# Reading an antibody interface on a YcfA-like protein

The target is a YcfA-like protein from Alphaproteobacteria, possibly a single domain of it. The site spans helix residues R31 to H33, V81 and E82, strand residues Q36 to Q38, K48 and A50, and loops rich in arginine.

Target sequence: MCALRTIRLIDRMRKNPQSDWKIDDVITVCREHGLQCQPPRGGGSHYKVAHDRIREIVTIPYKRPIKPVYIRKLVKLVDAVEGR

Starting antibody Fv: VH: DVQLQESGPSLVKPSQTLSLTCSVTGDSITARYWSWIRKFPGNRLEYMGYVLYRGGAYYNPSLKSRISITRDTSKNQYYLDLNSVTTEDTATYYCANANLEYWGQGTLVTVSA VL: DIVLTQSPATLSVTPGNSVSLSCRASQSVDLYLHWYQQKSHESPRLLIKFAKTLESGIPSRFSGSGSGTDFTLSINSVETEDFGMYFCQQSFRGLRTFGGGTKLEIK

The two are predicted to dock like this:
């Protein structure tokens, strides 16, 4: 039984966007949900998160902890891809 | 540590349904979006579509609703069904995650009378 | 759909020489352009993501450049293991699409 895999990282983010989320968590969510997670260009500080089905692009700074407003934007993007 | 393995028939007759299975190990099938890709003779690659967490899918319009990608979470497998095949559907079929980072080894399917 | 046109279709090179492979998009894909290698009897292998970012485990003789519509994969000092097919792939808009490929072969 894969009990740890029944609770997706995105679901934990939705429930607790104020947790100590880090950029590696965002990258993992992107990989899991087919999102395009573009690292910063040059010395920039923001990742661009996009999906080929959703017009909006979410920009997320990588400084830990990632503020809840960005976690909620990531959750919204995933929900839009899934048709929620 | 994610591994994908395609399985299914290597020969399918025209007008039949081509059905393939991808078995996933090292990750839960519900944790990622999963895709099918095919490579035609002559080295042309085509992204066929991918299945979402909730079981919906996005498909290549060129397949004109002939395609269905589904999954069975209890078996940790996902499937390709391609209806009404012709010899032009002869290709090597790959399963992969939606972002094409992990690929199966591919399986050649020949459509021939 | 976004069409990716790769050129040349075939590139013959002597090992040790350097080459550049072109991928042009019919409309801007920003940096959402990725490069894959496929050797005979193998699955495609991701080399470069987001135009310029080298995938872990890929030799540094591979590099990518470009943005928008014009992209280049460069291989500095081609080795015998580098021969095979090279594909670009975009993930910006619509369903993901591949270029037609460039065959890199020994001269």
């Amino acid at each position: 039984m894969c009990a740890l895999r029944t609770i997706r990282l995105i679901d934990r983010m939705r429930k607790n966007p104020q947790s100590d989320w880090k950029i590696d968590d965002v990258i993992t969510v992107c990989r899991e949900h087919g999102l395009q997670c573009q690292p910063p260009r040059g010395g920039g500080s923001h990742y661009k998160v996009a999906h080929d089905r959703i017009r909006e692009i979410v920009t997320i700074p990588y400084k830990r902890p990632i503020k809840p407003v960005y976690i909620r934007k990531l959750v919204k993007l995933v929900d839009a891809v899934e048709g929620r | 540590d994610v591994q994908l393995q395609e399985s299914g028939p290597s020969l399918v007759k025209p007008s039949q349904t081509l059905s393939l299975t991808c078995s996933v190990t090292g990750d839960s099938i519900t944790a990622r979006y999963w895709s099918w890709i095919r490579k035609f003779p002559g080295n042309r690659l085509e992204y066929m579509g991918y299945v979402l967490y909730r079981g919906g899918a996005y498909y290549n319009p060129s397949l004109k609703s002939r395609i269905s990608i589904t999954r069975d979470t209890s078996k940790n497998q996902y499937y390709l069904d391609l209806n009404s095949v012709t010899t032009e559907d002869t290709a090597t079929y790959y399963c992969a995650n939606a972002n094409l980072e992990y690929w199966g080894q591919g399986t050649l399917v020949t459509v021939s009378a | 759909d976004i069409v990716l046109t790769q050129s040349p279709a075939t590139l013959s090179v002597t090992p040790g020489n350097s080459v550049s492979l072109s991928c042009r998009a019919s409309q801007s894909v920003d940096l959402y352009l990725h490069w894959y290698q496929q050797k005979s009897h193998e699955s495609p292998r991701l080399l470069i993501k987001f135009a310029k970012t080298l995938e872990s485990g890929i030799p540094s003789r591979f590099s990518g450049s470009g943005s928008g519509t014009d992209f280049t994969l460069s291989i500095n000092s081609v080795e015998t293991e580098d021969f095979g097919m090279y594909f670009c792939q975009q993930s910006f808009r619509g369903l993901r699409t591949f270029g037609g490929g460039t065959k890199l072969e020994i001269k």

H: and L: mark the binder's heavy and light chains, each numbered sequentially; residues without a prefix belong to the target. Every structure and outcome here is computed, and none is measured. Each mutant is made from the running best and compared with it.

## The heavy-chain loops and the target's helices

H:T30 lightly brushes target R5 and R8, and H:Y102 brushes R31. What does H:T30L+H:Y102R do?

Prediction: The pair is disfavored by the calculation, and no reliable pose emerges. An arginine near target R31 could be repelled, but the two substitutions cannot be separated.

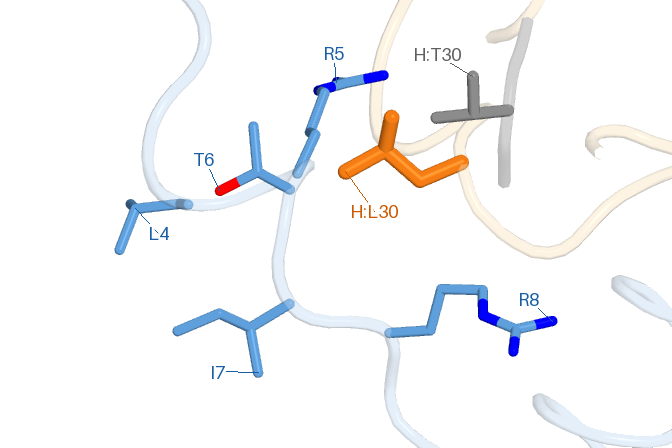
H:T30L overlaid on the earlier pose near target R5 and R8, with the old side chain gray, the new one orange and target residues blue. The close-ups each come from a single predicted structure, whose polar contacts are dashed; the discussion ignores those that don't recur across predictions.

H:D27 forms a salt bridge with target R5. H:Y33 lies against H33, V81 and E82, hydrogen bonding to E82 and, through its backbone, to E32. H:Y53 rests on R8 and E82, and L:Y32 on Q36 and A50. How does H:D27A+H:Y33F+H:Y53D+L:Y32F fare?

Prediction: It ranks lower, with its placement uncertain. Losing the salt bridge or the H:Y33 hydroxyl may contribute.

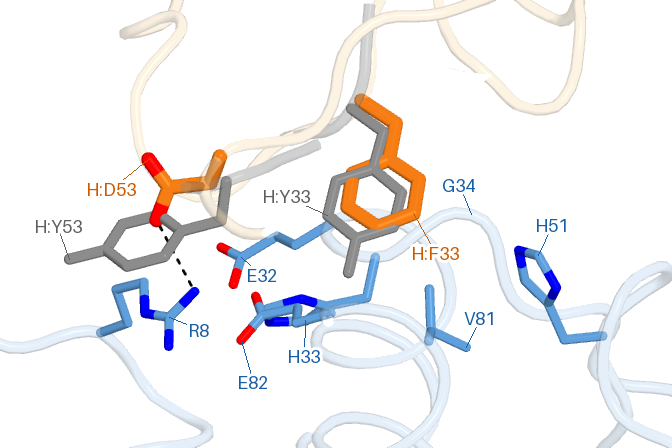
H:Y33F and H:Y53D with target R8, H33, V81 and E82.

What happens with H:Y33H alone, which puts a smaller ring where tyrosine meets target H33, V81 and E82?

Prediction: This is predicted to be very harmful, leaving no dependable pose. In this setting, histidine may be too short to both cover V81 and reach E82.

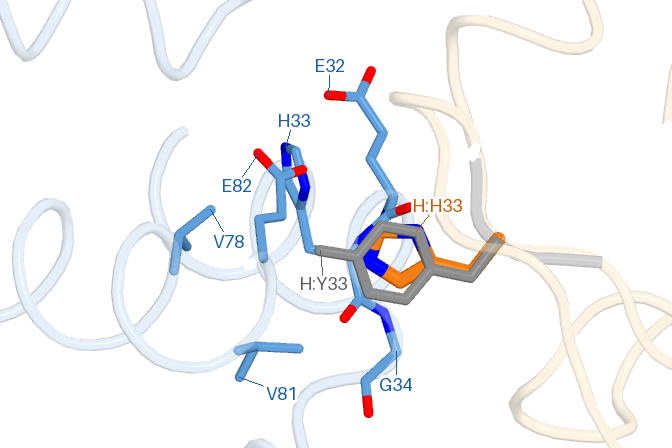
H:Y33H overlaid on the earlier pose beside target H33, V81 and E82.

H:R32 leans on target R31 and E32, and H:R54 on R84, so each sits near a like charge. Both change along with the tyrosines on V81 and Q36. Where does H:R32E+H:Y33D+H:R54W+L:Y32N rank?

Prediction: Far lower, and the model cannot place it with confidence. Any relief of repulsion may be outweighed by losing both rings and putting aspartate near target E82.

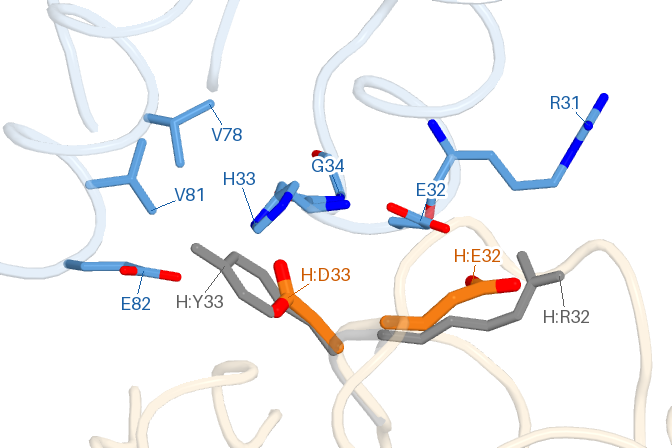
H:Y33D and H:R32E overlaid on the earlier pose near target R31, E32 and E82.

H:Y33 donates a hydrogen bond to the acidic target E82. What is the effect of H:Y33R?

Prediction: The calculation strongly disfavors it and finds no convincing pose. Arginine could in principle pair with E82, but its flexible chain probably replaces the ring's packing poorly.

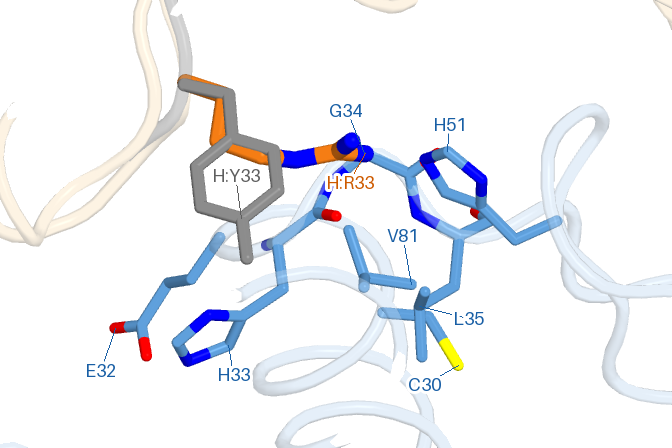
H:Y33R overlaid on the earlier pose by target E32, H33 and V81.

H:Y58 rests on target R53 and bonds to the V81 backbone, L:S91 bonds to Q36, and H:N97 has no lasting contact. With the tyrosine on H33 and V81 changing too, how does H:Y33N+H:Y58F+H:N97T+L:S91G do?

Prediction: It ranks much lower and has no trustworthy pose. Losing the H:Y33 ring is a plausible cause, though it is not isolated here.

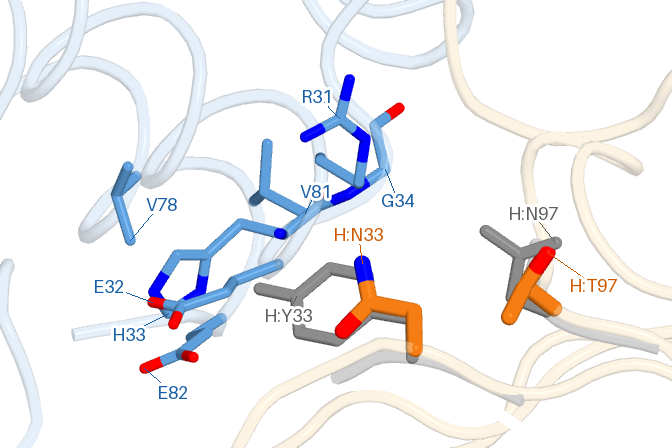
H:Y33N and H:N97T overlaid on the earlier pose near target E32, H33 and E82.

H:Y33 also offers nonpolar surface to target V81. What does H:Y33I do?

Prediction: Isoleucine is predicted to be very harmful, and the pose is unresolved. Hydrophobicity alone seems insufficient, since this branched side chain has neither a flat face nor a polar tip.

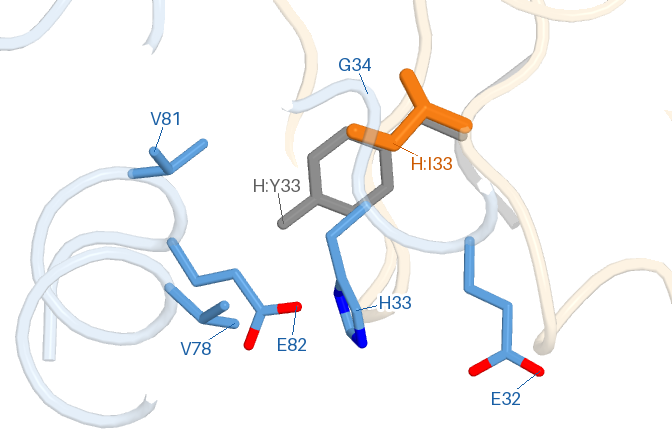
H:Y33I overlaid on the earlier pose beside target H33, V81 and E82.

## Both chains across the strands and helices

H:A31 grazes target E32, while L:L31 lies against Q38 and R41. How does H:A31S+L:L31S compare?

Prediction: The pair is predicted to be helpful and becomes the running best. H:S31 still only grazes E32, but L:S31 hydrogen bonds to Q38. L:D30 gains a salt bridge with K48, L:S91 adds a backbone bond to Q36, and L:F50 gains one to R41 while leaving P39. A small polar residue probably suits this polar patch better than leucine, though neither serine is tested alone.

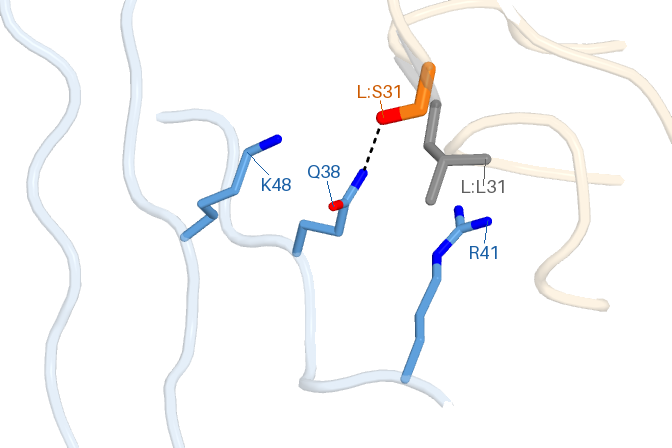
L:L31S with target Q38, R41 and K48.

In the new running best, H:Y33 still covers target H33 and V81 and bonds to E82. H:R54 forms a salt bridge with E82, close to R8 and R84. What follows from H:Y33G+H:R54D?

Prediction: The mutant ranks far lower, with no credible pose. Glycine removes the ring, and aspartate may turn attraction to E82 into repulsion.

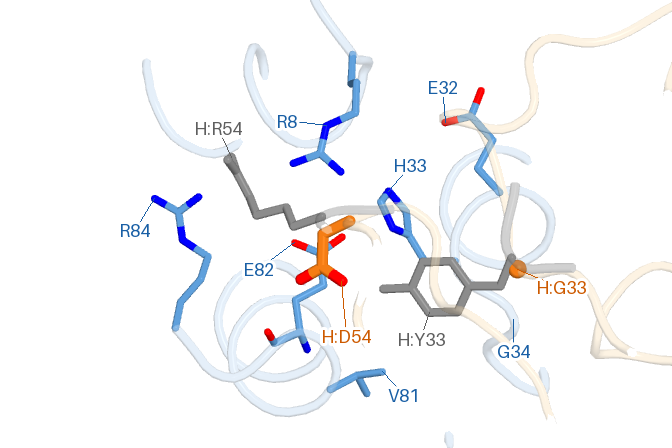
H:Y33G and H:R54D overlaid on the earlier pose near target R8, E82 and R84.

H:Y50 now makes only glancing contact with target H51, D52 and R53. What does H:Y50S do?

Prediction: It is heavily disfavored, and its pose is uncertain. Such light contacts do not explain the result; the ring may support neighboring binder loops.

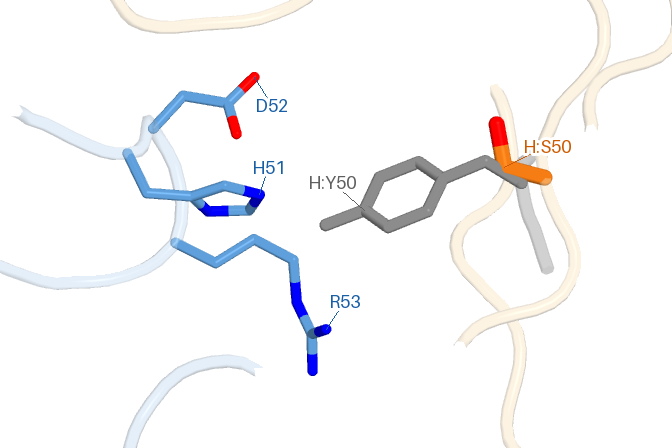
H:Y50S with target H51, D52 and R53.

H:N99 lies on target G34 and bonds to the L35 backbone. L:F92 skims D52, L:R93 bonds to the R55 backbone, and H:Y33 holds its place on the helices. How does H:Y33H+H:N99L+L:F92H+L:R93N fare?

Prediction: The set is predicted to be very harmful and yields no reliable pose. It includes a histidine already disfavored alone and may sacrifice hydrogen bonds in both chains.

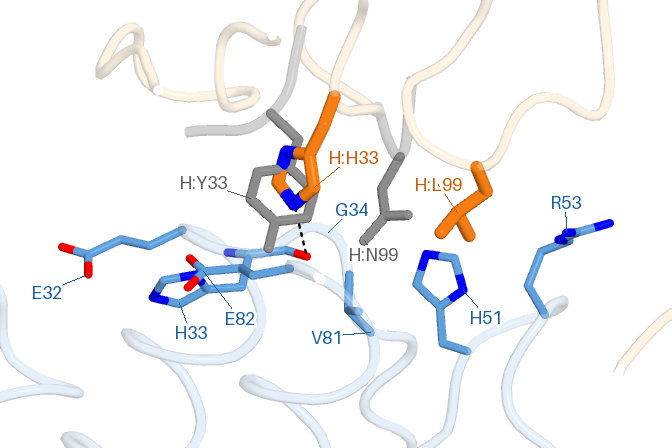
H:Y33H and H:N99L with target H33, G34 and E82.

H:R32 sits against the like-charged target R31, and L:S91 bonds to Q36 through both side chain and backbone. Where does H:R32S+L:S91E rank?

Prediction: Much lower, without a settled pose. Glutamate may be too large for the space beside Q36, although H:R32S could contribute.

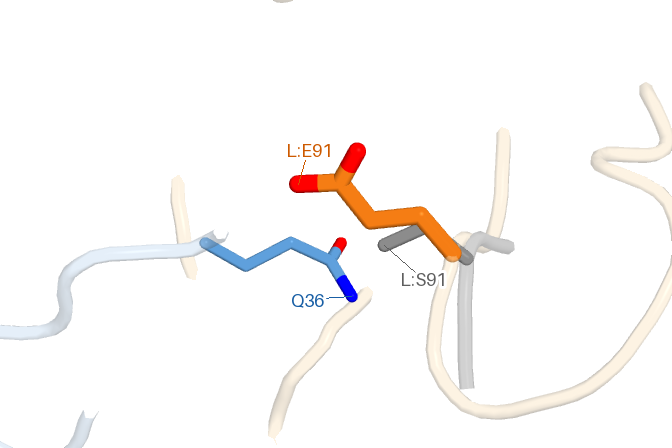
L:S91E overlaid on the earlier pose beside target Q36.

H:R32 touches target R31, H:Y33 meets H33, V81 and E82, H:N99 meets G34 and L35, and L:Y32 covers Q36 and A50. What about H:R32G+H:Y33H+H:N99L+L:Y32W?

Prediction: The combination is predicted to be harmless, ranking about level, and the running best stays. H:G32 grazes E32, while H:H33 rests on target H33 and bonds to its backbone. H:L99 lies on G34 and Q36, and L:W32 keeps Q36 and A50. H:E101 gains a salt bridge with R31 and H:Y50 packs against R53, as L:R96 loses packing on D52. Histidine at H:33 is thus tolerable in some company, perhaps because glycine lets the loop adjust or tryptophan compensates.

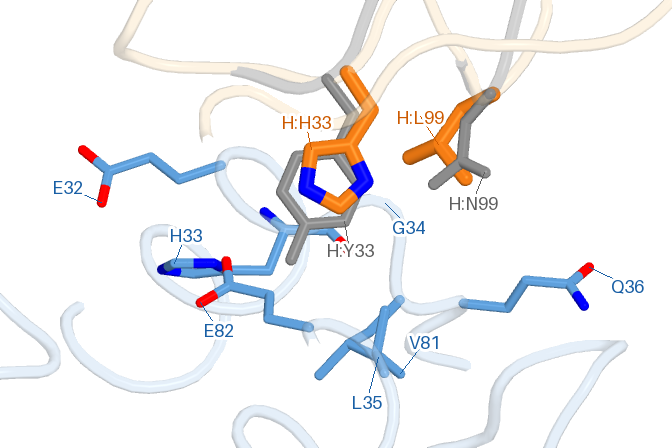
H:Y33H and H:N99L with target H33, G34 and Q36.

H:S31 grazes target E32, H:Y58 rests on R53, L:D30 pairs with K48, and L:S31 bonds to Q38. What is the effect of H:S31K+H:Y58D+L:D30W+L:S31E?

Prediction: The calculation strongly disfavors it and cannot settle on a pose. Losing the K48 salt bridge and the ring against R53 may both matter.

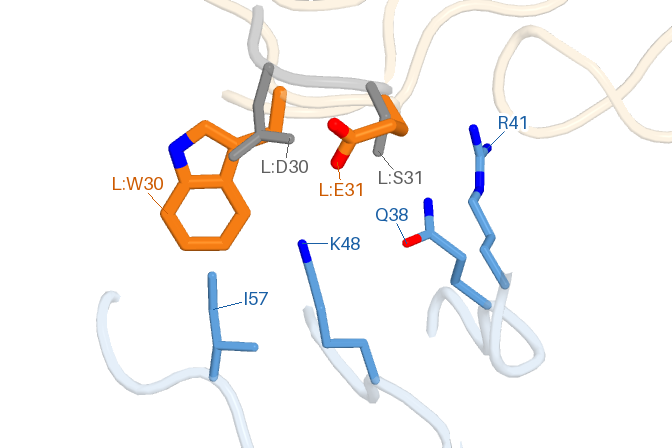
L:D30W and L:S31E overlaid on the earlier pose near target Q38, R41 and K48.

## The loops facing target D52, R8 and H33

H:Y58 lies against target R53 and L:Y32 against Q36 and A50, while L:S91 bonds to Q36 and L:F92 skims D52. How does H:Y58F+L:Y32F+L:S91G+L:F92H compare?

Prediction: It ranks higher and becomes the running best. Both phenylalanines keep the earlier packing, and L:F32 also reaches I57. L:G91 only brushes Q36, H51 and D52, but L:H92 settles on A50, R55 and I57. New hydrogen bonds join H:Y50 to D52, H:N99 to Q36 and the H:T30 backbone to R8, while L:R93 loses its bond to R55. Closer packing around A50 and I57 may explain the gain. Three of these substitutions appeared in disfavored mutants, so a group's result says little about each member.

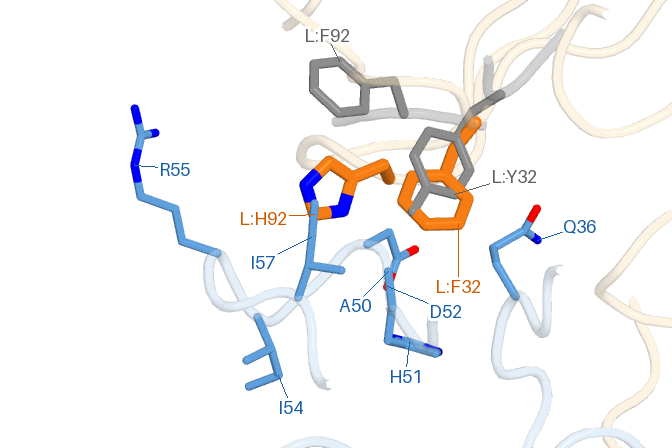
L:Y32F and L:F92H with target Q36, A50, R55 and I57.

H:Y53 now rests on target R8 and H33 and bonds to the T6 backbone. What does H:Y53T do?

Prediction: Threonine is favored by the calculation, giving a new running best. It hydrogen bonds to R8, while the H:T30 backbone loses its bond there. H:L52 now packs against E82 and H:R32 against E32, though H:R54 comes near the like-charged R8. The smaller side chain may let the loop sit closer.

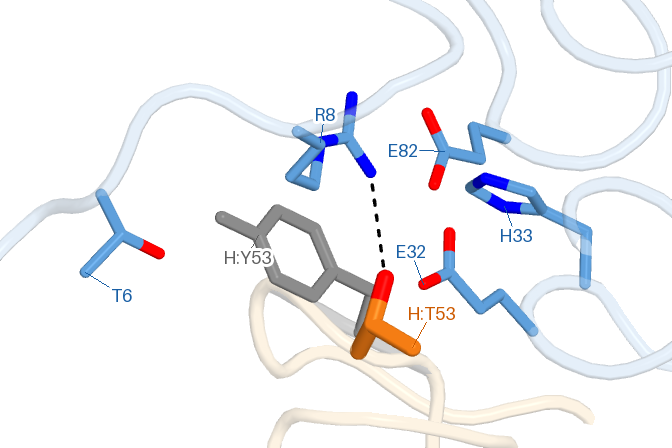
H:Y53T with target T6, R8, H33 and E82.

H:R32 touches target R31 and E32, and H:Y33 covers H33 and V81. L:G91 now shares a backbone hydrogen bond with D52, and L:R93 sits near the like-charged R55. How does H:R32F+H:Y33H+L:G91S+L:R93N fare?

Prediction: It ranks far lower. H:F32 makes no lasting contact, H:H33 lies on G34 instead, L:S91 bonds to Q36, and L:N93 skims D52 and R55. H:L52 loses its packing on E82, as does L:H92 on R55. These losses probably outweigh any relief of repulsion.

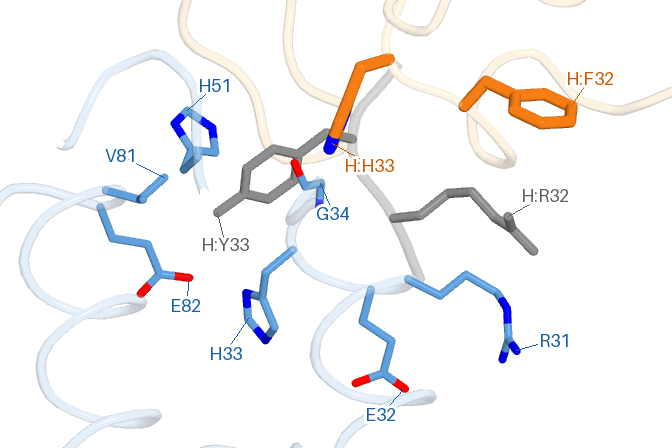
H:Y33H and H:R32F with target R31, E32, H33 and G34.

## The whole interface

The best design overall carries H:A31S+H:Y53T+H:Y58F+L:L31S+L:Y32F+L:S91G+L:F92H. It ranks far higher than the start, and its predicted interface is moderately confident.

Final sequence: VH: DVQLQESGPSLVKPSQTLSLTCSVTGDSITSRYWSWIRKFPGNRLEYMGYVLTRGGAFYNPSLKSRISITRDTSKNQYYLDLNSVTTEDTATYYCANANLEYWGQGTLVTVSA VL: DIVLTQSPATLSVTPGNSVSLSCRASQSVDSFLHWYQQKSHESPRLLIKFAKTLESGIPSRFSGSGSGTDFTLSINSVETEDFGMYFCQQGHRGLRTFGGGTKLEIK

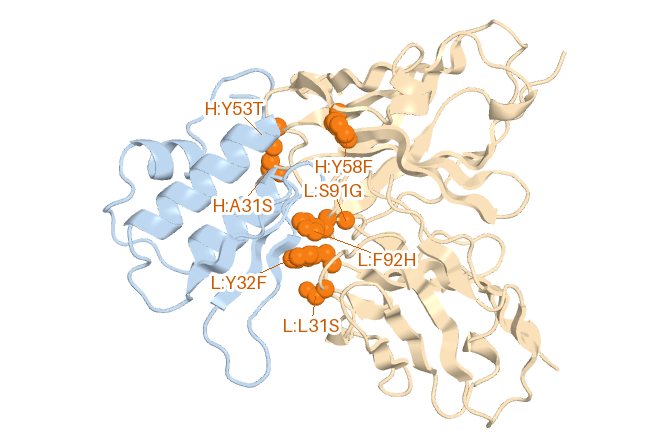
The final complex, with the target pale blue, the binder pale orange and side chains that differ from the start as orange spheres.

On the helical side, the predictions favor tyrosine at H:33, against target H33 and V81. Histidine, arginine and isoleucine are each strongly disfavored alone, and histidine breaks even in just one combination. They also favor tyrosine over serine at H:50, beside D52 and R53, and the small hydroxyl of threonine at H:53, facing R8.

Along the strands, the favored pattern is an acid at L:30 for K48, a small polar residue at L:31 for Q38, and rings at L:32 and L:92 over A50 and I57. Glycine at L:91 and arginine at L:96 engage D52, H:N99 bonds to L35 and Q36, L:F50 lies along Q36 to P39, and H:F58 rests on R53. Support for these positions comes from grouped substitutions or modelled contacts alone.

The predictions argue against stripping the rings from H:33 or H:50 and, less certainly, against bulky replacements at L:30 or L:91. They give no support to removing arginines merely because they face like charges: no mutant that replaces H:R32, H:R54 or L:R93 ranks higher, though each carries other substitutions too.